# Designing a nanobody against an algal single-stranded DNA binding protein

The target was a single-stranded DNA binding protein from the red algal family Acrochaetiaceae, or possibly one domain of it. The site was a set of strands rich in aromatic side chains, bordered by loops, and the binder was a nanobody (VHH). All structures and outcomes here came from a prediction model and may not reflect real binding.

Target sequence: MNFCFLTAQIATWPEKYISKKGKLFTHFFIRVPNPKKGNPFFYIHASARQETALQLINWYARGDYILLEGHLRLNMSANRNYHLELNILRESPLVLEL

Starting nanobody: DVQLQESGGGSVQAGGSLTLSCTASGLISSIAIMGWYRQAPGKERELIATIANDGSIIYKDSVQGRFIITRDNTGDNTKSTVTLQMNRLKPEDTAVYYCNTIGDGPSPETWGQGTRVTVSS

Predicted structure:
């Protein structure tokens, strides 16, 4: 079962993309705290499609805190390294109380 | 602080190639993401390509397959360089291209001064 809930900070602007078939999607980076020494954050490539992408593009900004539901994937980059990719199924804003 | 030095722009005929370079210096250990944005006259600045420390890359859809971003943290860790190889250039690629860095600190973002690229028919 590949399903996760993740709280994160949006690290780059969600950008609008249209596939060759006319489908809306977005890609951006998020970050989560890294509990180990060295790097204070993990940066994760995030993507979303269709309605979820539209919400991310229109209602969220870099620096926002967000709750994400989706699937994690390990992908191999062109330079032979593995990186995490989160395929977002659902998003919710994280709202701080007063 | 992070300082950015951009180079490599200019004029080229459609179908040609150019390579942009951006070298970051100063507090480079805090840089997590480097990349390139562009802005044509009368348009919003748009993402072209970004690359994270783990090698994860995002490209704007219209440049996927034509542009290649690479990042090199060589030497004594005093500099970090990102390179954008732009192939099969089209007139619509004409813009000012800006290097950008995102880091972990309280002022996480640094922008270059911009490099003009002109693609003629």

Residues are numbered sequentially along each chain, not by an antibody scheme. Every swap was in the binder, and each candidate was compared with the working design, the best one up to that point.

## CDR3 and the CDR2 turn

When it came to S107G, predicted binding stayed about where it was. Neither serine nor glycine at this CDR3 position kept a steady contact with the target, and the swap was not adopted.

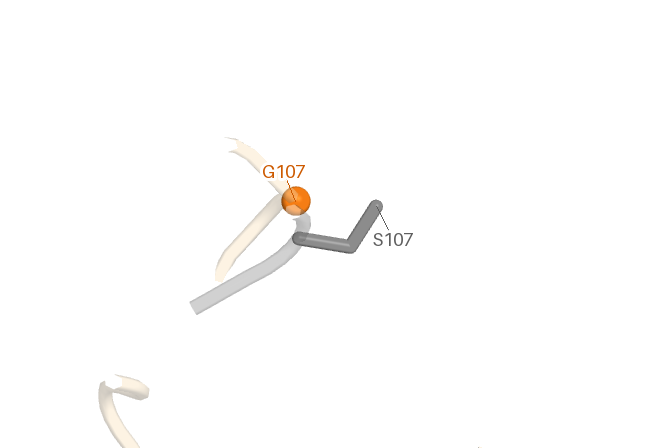
Close-up of S107G, with the old side chain gray and the new one orange; target residues are blue in these views, though none is near enough to appear here. The close-ups each come from a single predicted structure, whose polar contacts are dashed; the text goes by what most predictions agree on, which may be fewer bonds.

Following S56A, the target was predicted to be bound about as well as before. Alanine lay against target F29 and H83 just as the CDR2 serine had, suggesting that the hydroxyl was dispensable. The working design kept serine.

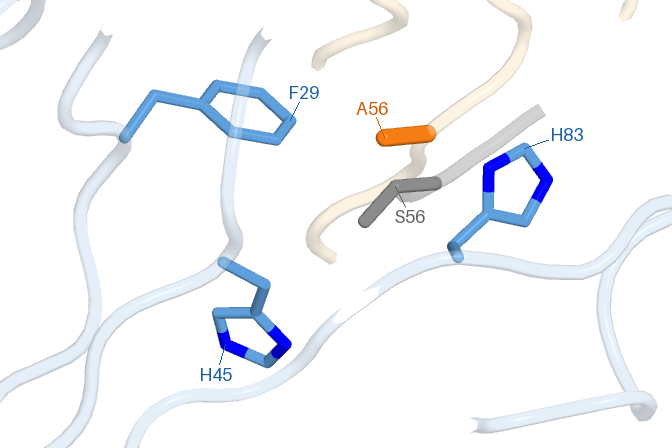
S56A with target F29, H45 and H83.

The D104Y change seemed to do little to predicted binding. In CDR3, aspartate had formed a salt bridge with target R31, hydrogen-bonded to Y43 and rested against P40 and F41. Tyrosine instead met target N39, F41 and Y43, while binder I102 and G103 gained contacts with Y43. The gains may have offset the losses, and aspartate stayed.

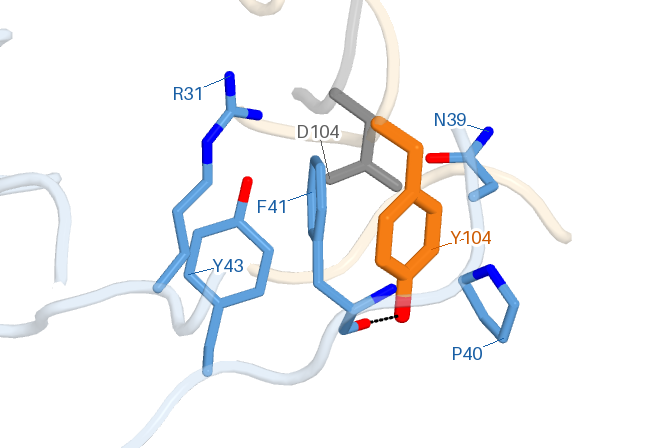
D104Y with target R31, N39, P40, F41 and Y43.

E109R yielded a looser binder in the model. The CDR3 glutamate had formed a salt bridge with target R62, so the swap plausibly replaced attraction with repulsion. The candidate could not be placed reliably, leaving its contacts unknown.

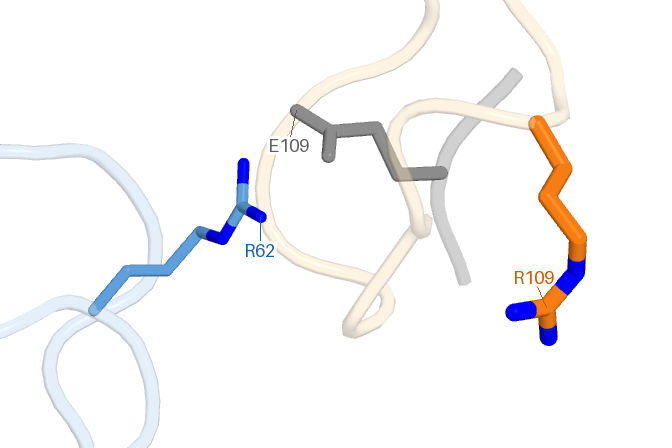
E109R near target R62, with the variant laid onto the earlier design's pose.

For the G55N/S56E variant, predicted affinity declined. Binder G55 had only grazed target S77 and N79, while S56 sat against F29 and H83. Losing glycine's flexibility or adding a long charged side chain could each have disturbed the turn, but the model found no dependable arrangement to examine.

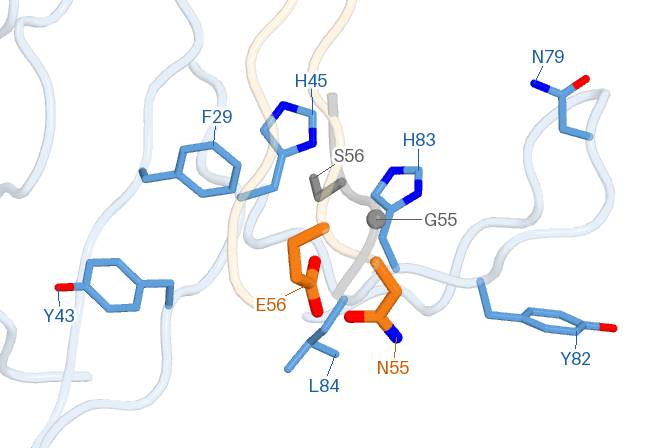
G55N/S56E with nearby target residues, including F29, N79 and H83.

When it came to S56G/E109D, predicted binding got worse, and the binder's placement was again uncertain. The pair removed the side chain facing target F29 and H83 and shortened the acid that had reached R62. Either could have been responsible.

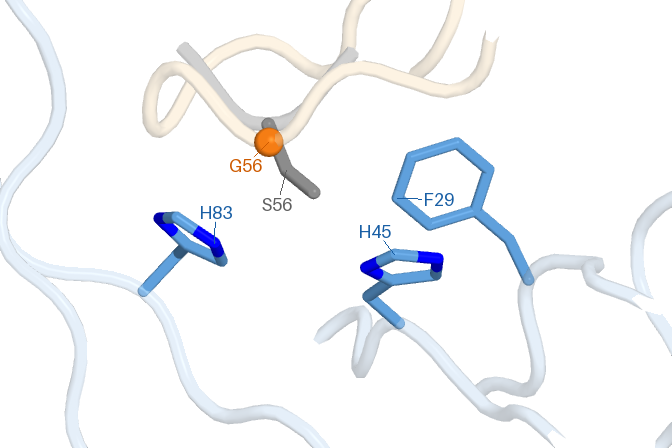
The S56G swap with target F29, H45 and H83.

## Hydrogen bonds and the loop backbones

Following T50S/D54N, the target was predicted to be bound better. Position 50 in CDR2 only brushed target F29, before and after. Binder D54 had leaned on target H83, whereas N54 hydrogen-bonded to the backbone of Y43, perhaps because an amide can donate a hydrogen bond where a carboxylate cannot. Binder I33 also reached target T12, although D61 left target Y17 and D104 lost its salt bridge to R31. Neither swap could be credited alone, and both entered the working design.

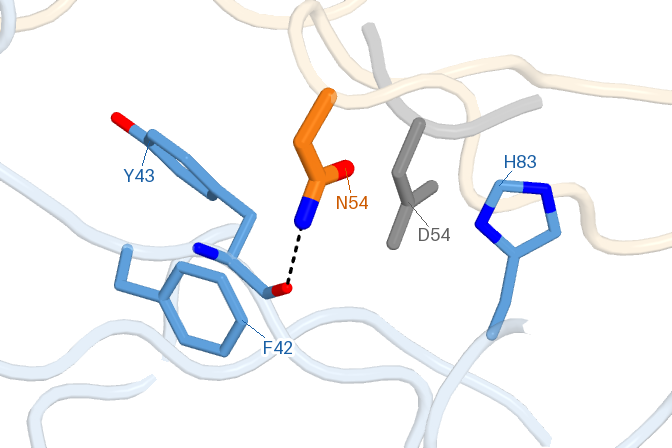
The D54N swap with target F42, Y43 and H83.

The S107G change, made on this new background, seemed to help predicted binding and was kept. Serine had no lasting contact, but glycine now formed a backbone hydrogen bond with target R62. Its flexibility may have let CDR3 turn toward the arginine. Since the same swap had earlier been neutral, its value appeared to depend on the rest of the binder.

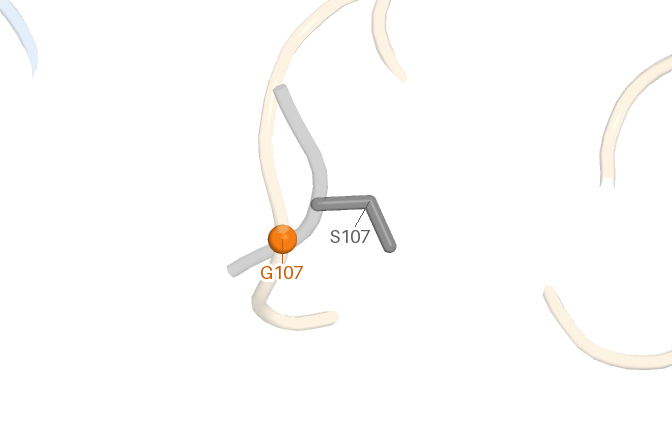
S107G, with no target residue close enough to be drawn.

## CDR2 along the aromatic strands

I58T yielded a far looser binder in the model, with no reliable placement. Isoleucine had nestled among target H27, F28, F29 and H45. Threonine is also branched, but smaller and polar, so it probably covered this aromatic patch poorly.

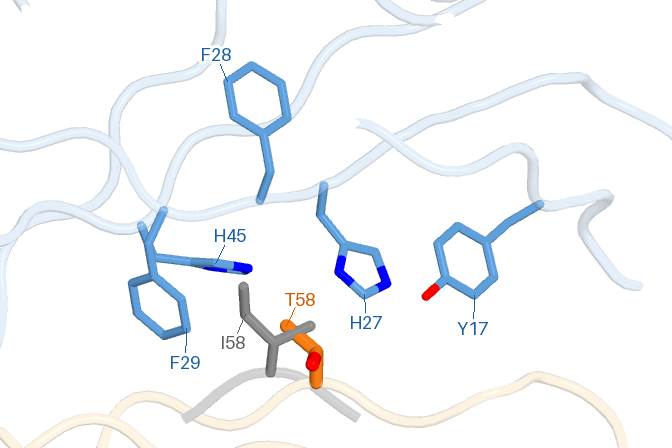
I58T with target Y17, H27, F28, F29 and H45.

For the I57W/I58P variant, predicted affinity fell sharply. Tryptophan at 57 only skimmed the target, much as isoleucine had. Proline at 58 kept target H27, F29 and H45 but lost F28, and binder D104 lost target P40. Proline may have fitted poorly or distorted the backbone, though the tryptophan could also have contributed.

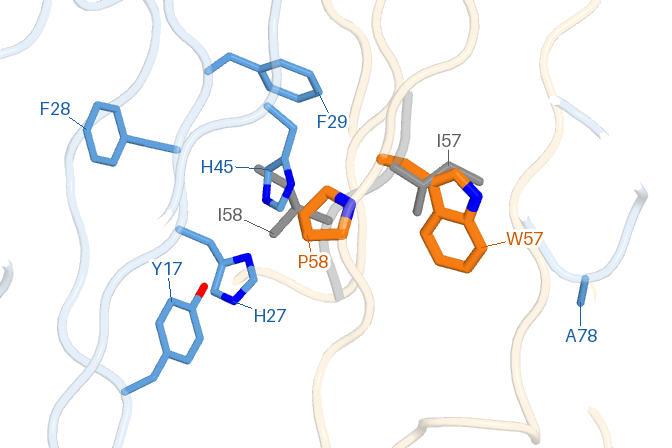
I57W/I58P with nearby target residues, including H27, F28, F29 and H45.

When it came to S50T/P108R, predicted binding got worse. Position 50 still only brushed target F29. In CDR3, proline had been at the edge of target R62, and arginine found no steady partner. Binder I102 and G107 lost their contacts with R62, although E109 regained its salt bridge. Replacing a rigid proline may have rearranged the loop, but the two swaps were not separated.

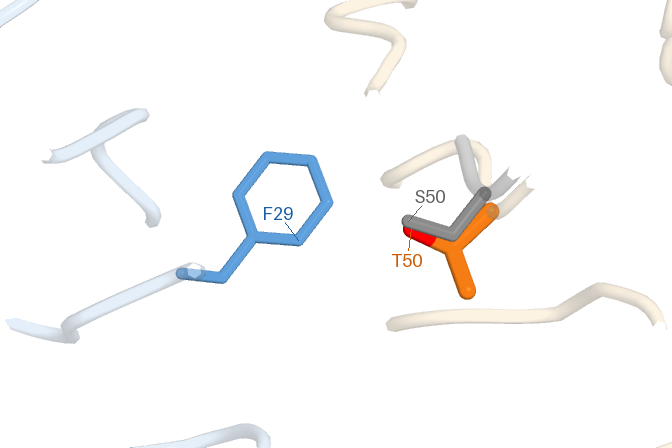
The S50T swap with target F29.

Following S50I, the target was predicted to be bound better, and the swap joined the working design. Serine had scarcely reached target F29, whereas isoleucine pressed against both F29 and T12. The larger nonpolar side chain probably filled space that serine and threonine left open, outweighing the lost contact between binder I102 and target R62.

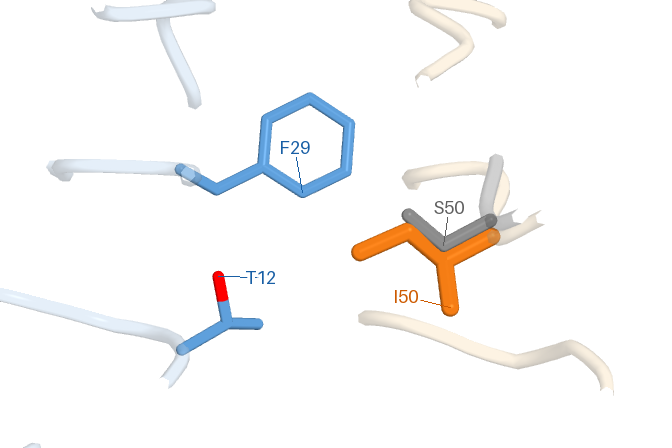
S50I with target T12 and F29.

## CDR1 and CDR2 around target Y43

The A32R change seemed to hurt predicted binding. The CDR1 alanine had rested on target Y43, and arginine kept that contact while adding P40. Binder N54, S56 and D61 also gained contacts, so contacts alone did not explain the decline. A long, charged side chain may have been costly to accommodate here.

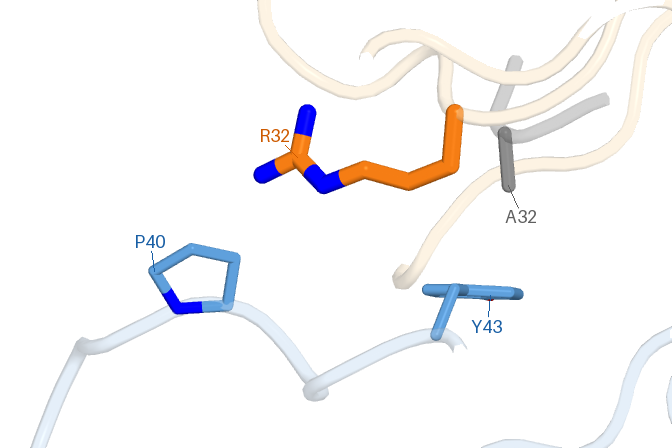
A32R with target P40 and Y43.

N53D yielded a looser binder in the model. The CDR2 asparagine had lightly touched target N39 and Y43, and aspartate grazed only N39. So small a contact change explained little, though a negative charge without a partner may have been unfavorable.

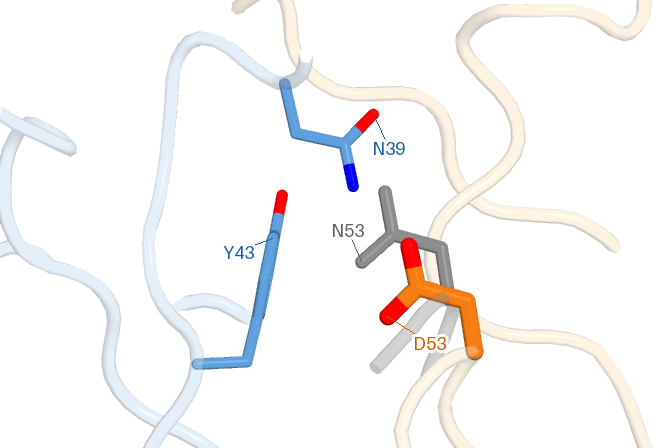
N53D with target N39 and Y43.

For the A52L variant, predicted affinity dropped steeply. Alanine had sat against target F29, and leucine reached both F29 and Y43. Binder S56 and D61 gained contacts with target H45 and Y17, respectively, but N54 lost its hydrogen bond to the Y43 backbone. The extra bulk probably pushed CDR2 out of a close fit.

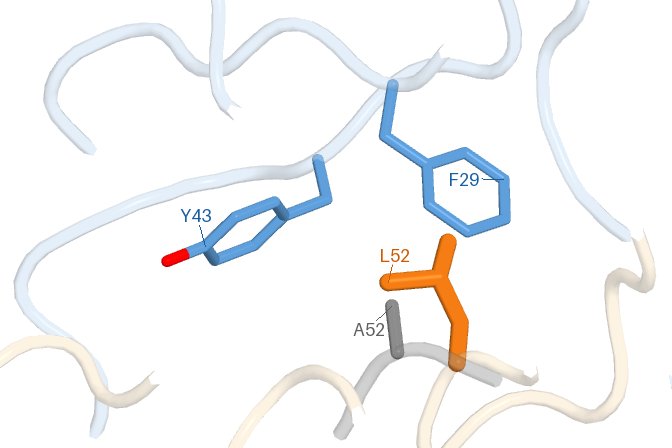
A52L with target F29 and Y43.

When it came to S30K/A32R, predicted binding got much worse. Position 30 in CDR1 had no steady contact as either serine or lysine. Arginine at 32 stayed against target Y43 and hydrogen-bonded to N39, and new polar contacts appeared with target H45, R31 and R62. These did not account for the loss. A32R had already been unfavorable alone, and a further positive charge may have compounded it.

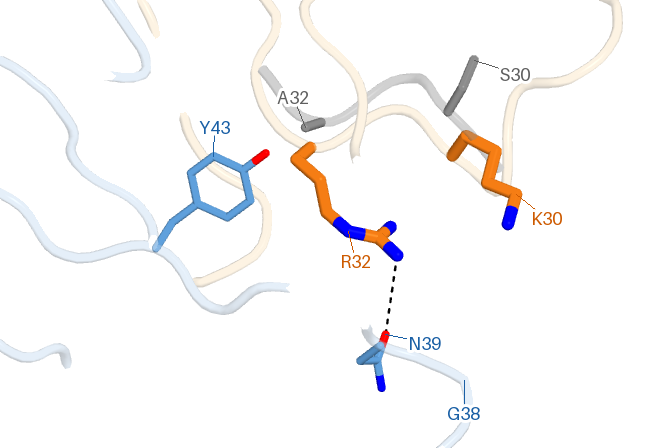
S30K/A32R with target G38, N39 and Y43.

## Contacts near target R62 and H83

Following E109L, the target was predicted to be bound far less well. Glutamate by now only skirted target W13 and R62, while leucine made closer contact with both. The acid may still have offered a useful attraction to R62, which would also fit the earlier result with E109R.

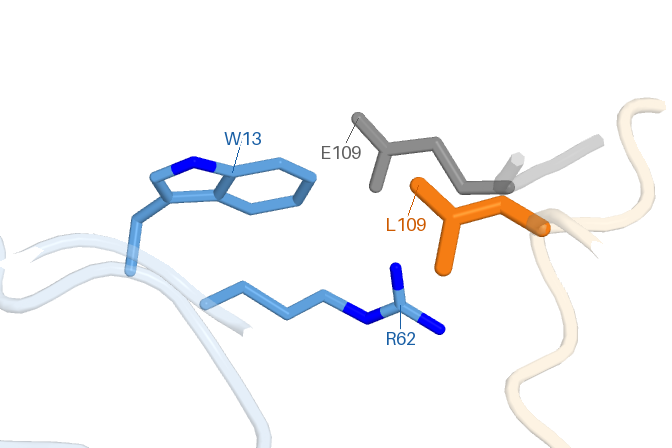
E109L with target W13 and R62.

The S56G change seemed to hurt predicted binding greatly. Serine had lain against target F29 and H83, and glycine hardly reached either. Since alanine had been tolerated on the starting design, the position probably needed a small side chain, either for contact or to steady the turn.

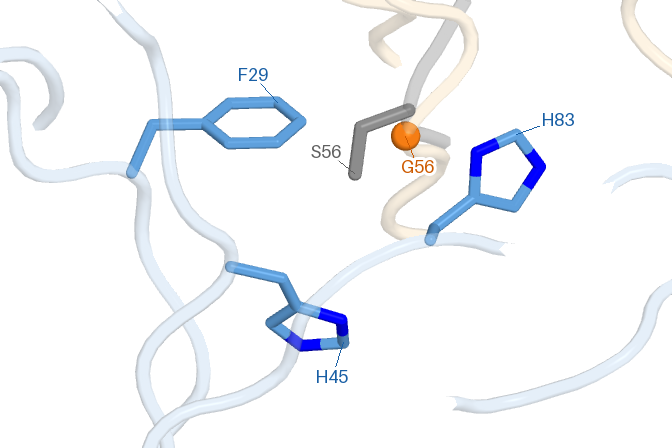
S56G with target F29, H45 and H83.

## The resulting interface

The best design overall came from the S50I candidate and carried T50I/D54N/S107G relative to the start. It was predicted to bind far better than the starting nanobody, and its interface was modelled with moderate confidence.

Final nanobody: DVQLQESGGGSVQAGGSLTLSCTASGLISSIAIMGWYRQAPGKERELIAIIANNGSIIYKDSVQGRFIITRDNTGDNTKSTVTLQMNRLKPEDTAVYYCNTIGDGPGPETWGQGTRVTVSS

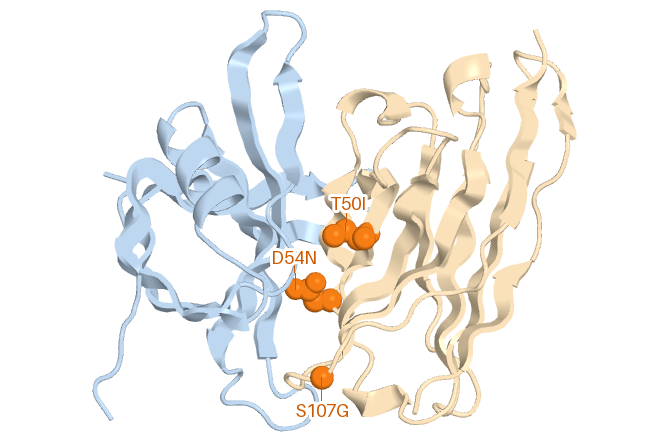
The whole final complex, with the target pale blue, the binder pale orange and the side chains that differ from the start as orange spheres.

The predictions favored close nonpolar cover of the aromatic strands around target F29. Binder I58 spanned target H27, F28, F29 and H45, while I33 and I50 met T12 and F29. Small side chains were preferred alongside them: alanine at binder 32 and 52, and serine at 56, where alanine had also been tolerated. In the framework, binder L47, K60 and D61 touched target E15, Y17 and F25, respectively, but were never varied.

Around that center, the predictions favored neutral amides at binder 53 and 54, although N54, which bonded to the target Y43 backbone, was only introduced as part of a pair. Binder D104 met target R31, P40, F41 and Y43, and tyrosine had done about as well there on the starting design. Near target R62, glutamate was favored at binder 109, as was glycine at 107 once CDR2 had changed.

The predictions argued against leucine's bulk at binder 52, arginine at 32, a negative charge at 53, glycine at 56, and arginine or leucine at 109, as well as against giving up isoleucine at 58. Added contacts were often accompanied by worse predicted binding, and a larger side chain paid off only at binder 50, where there appeared to be room to fill.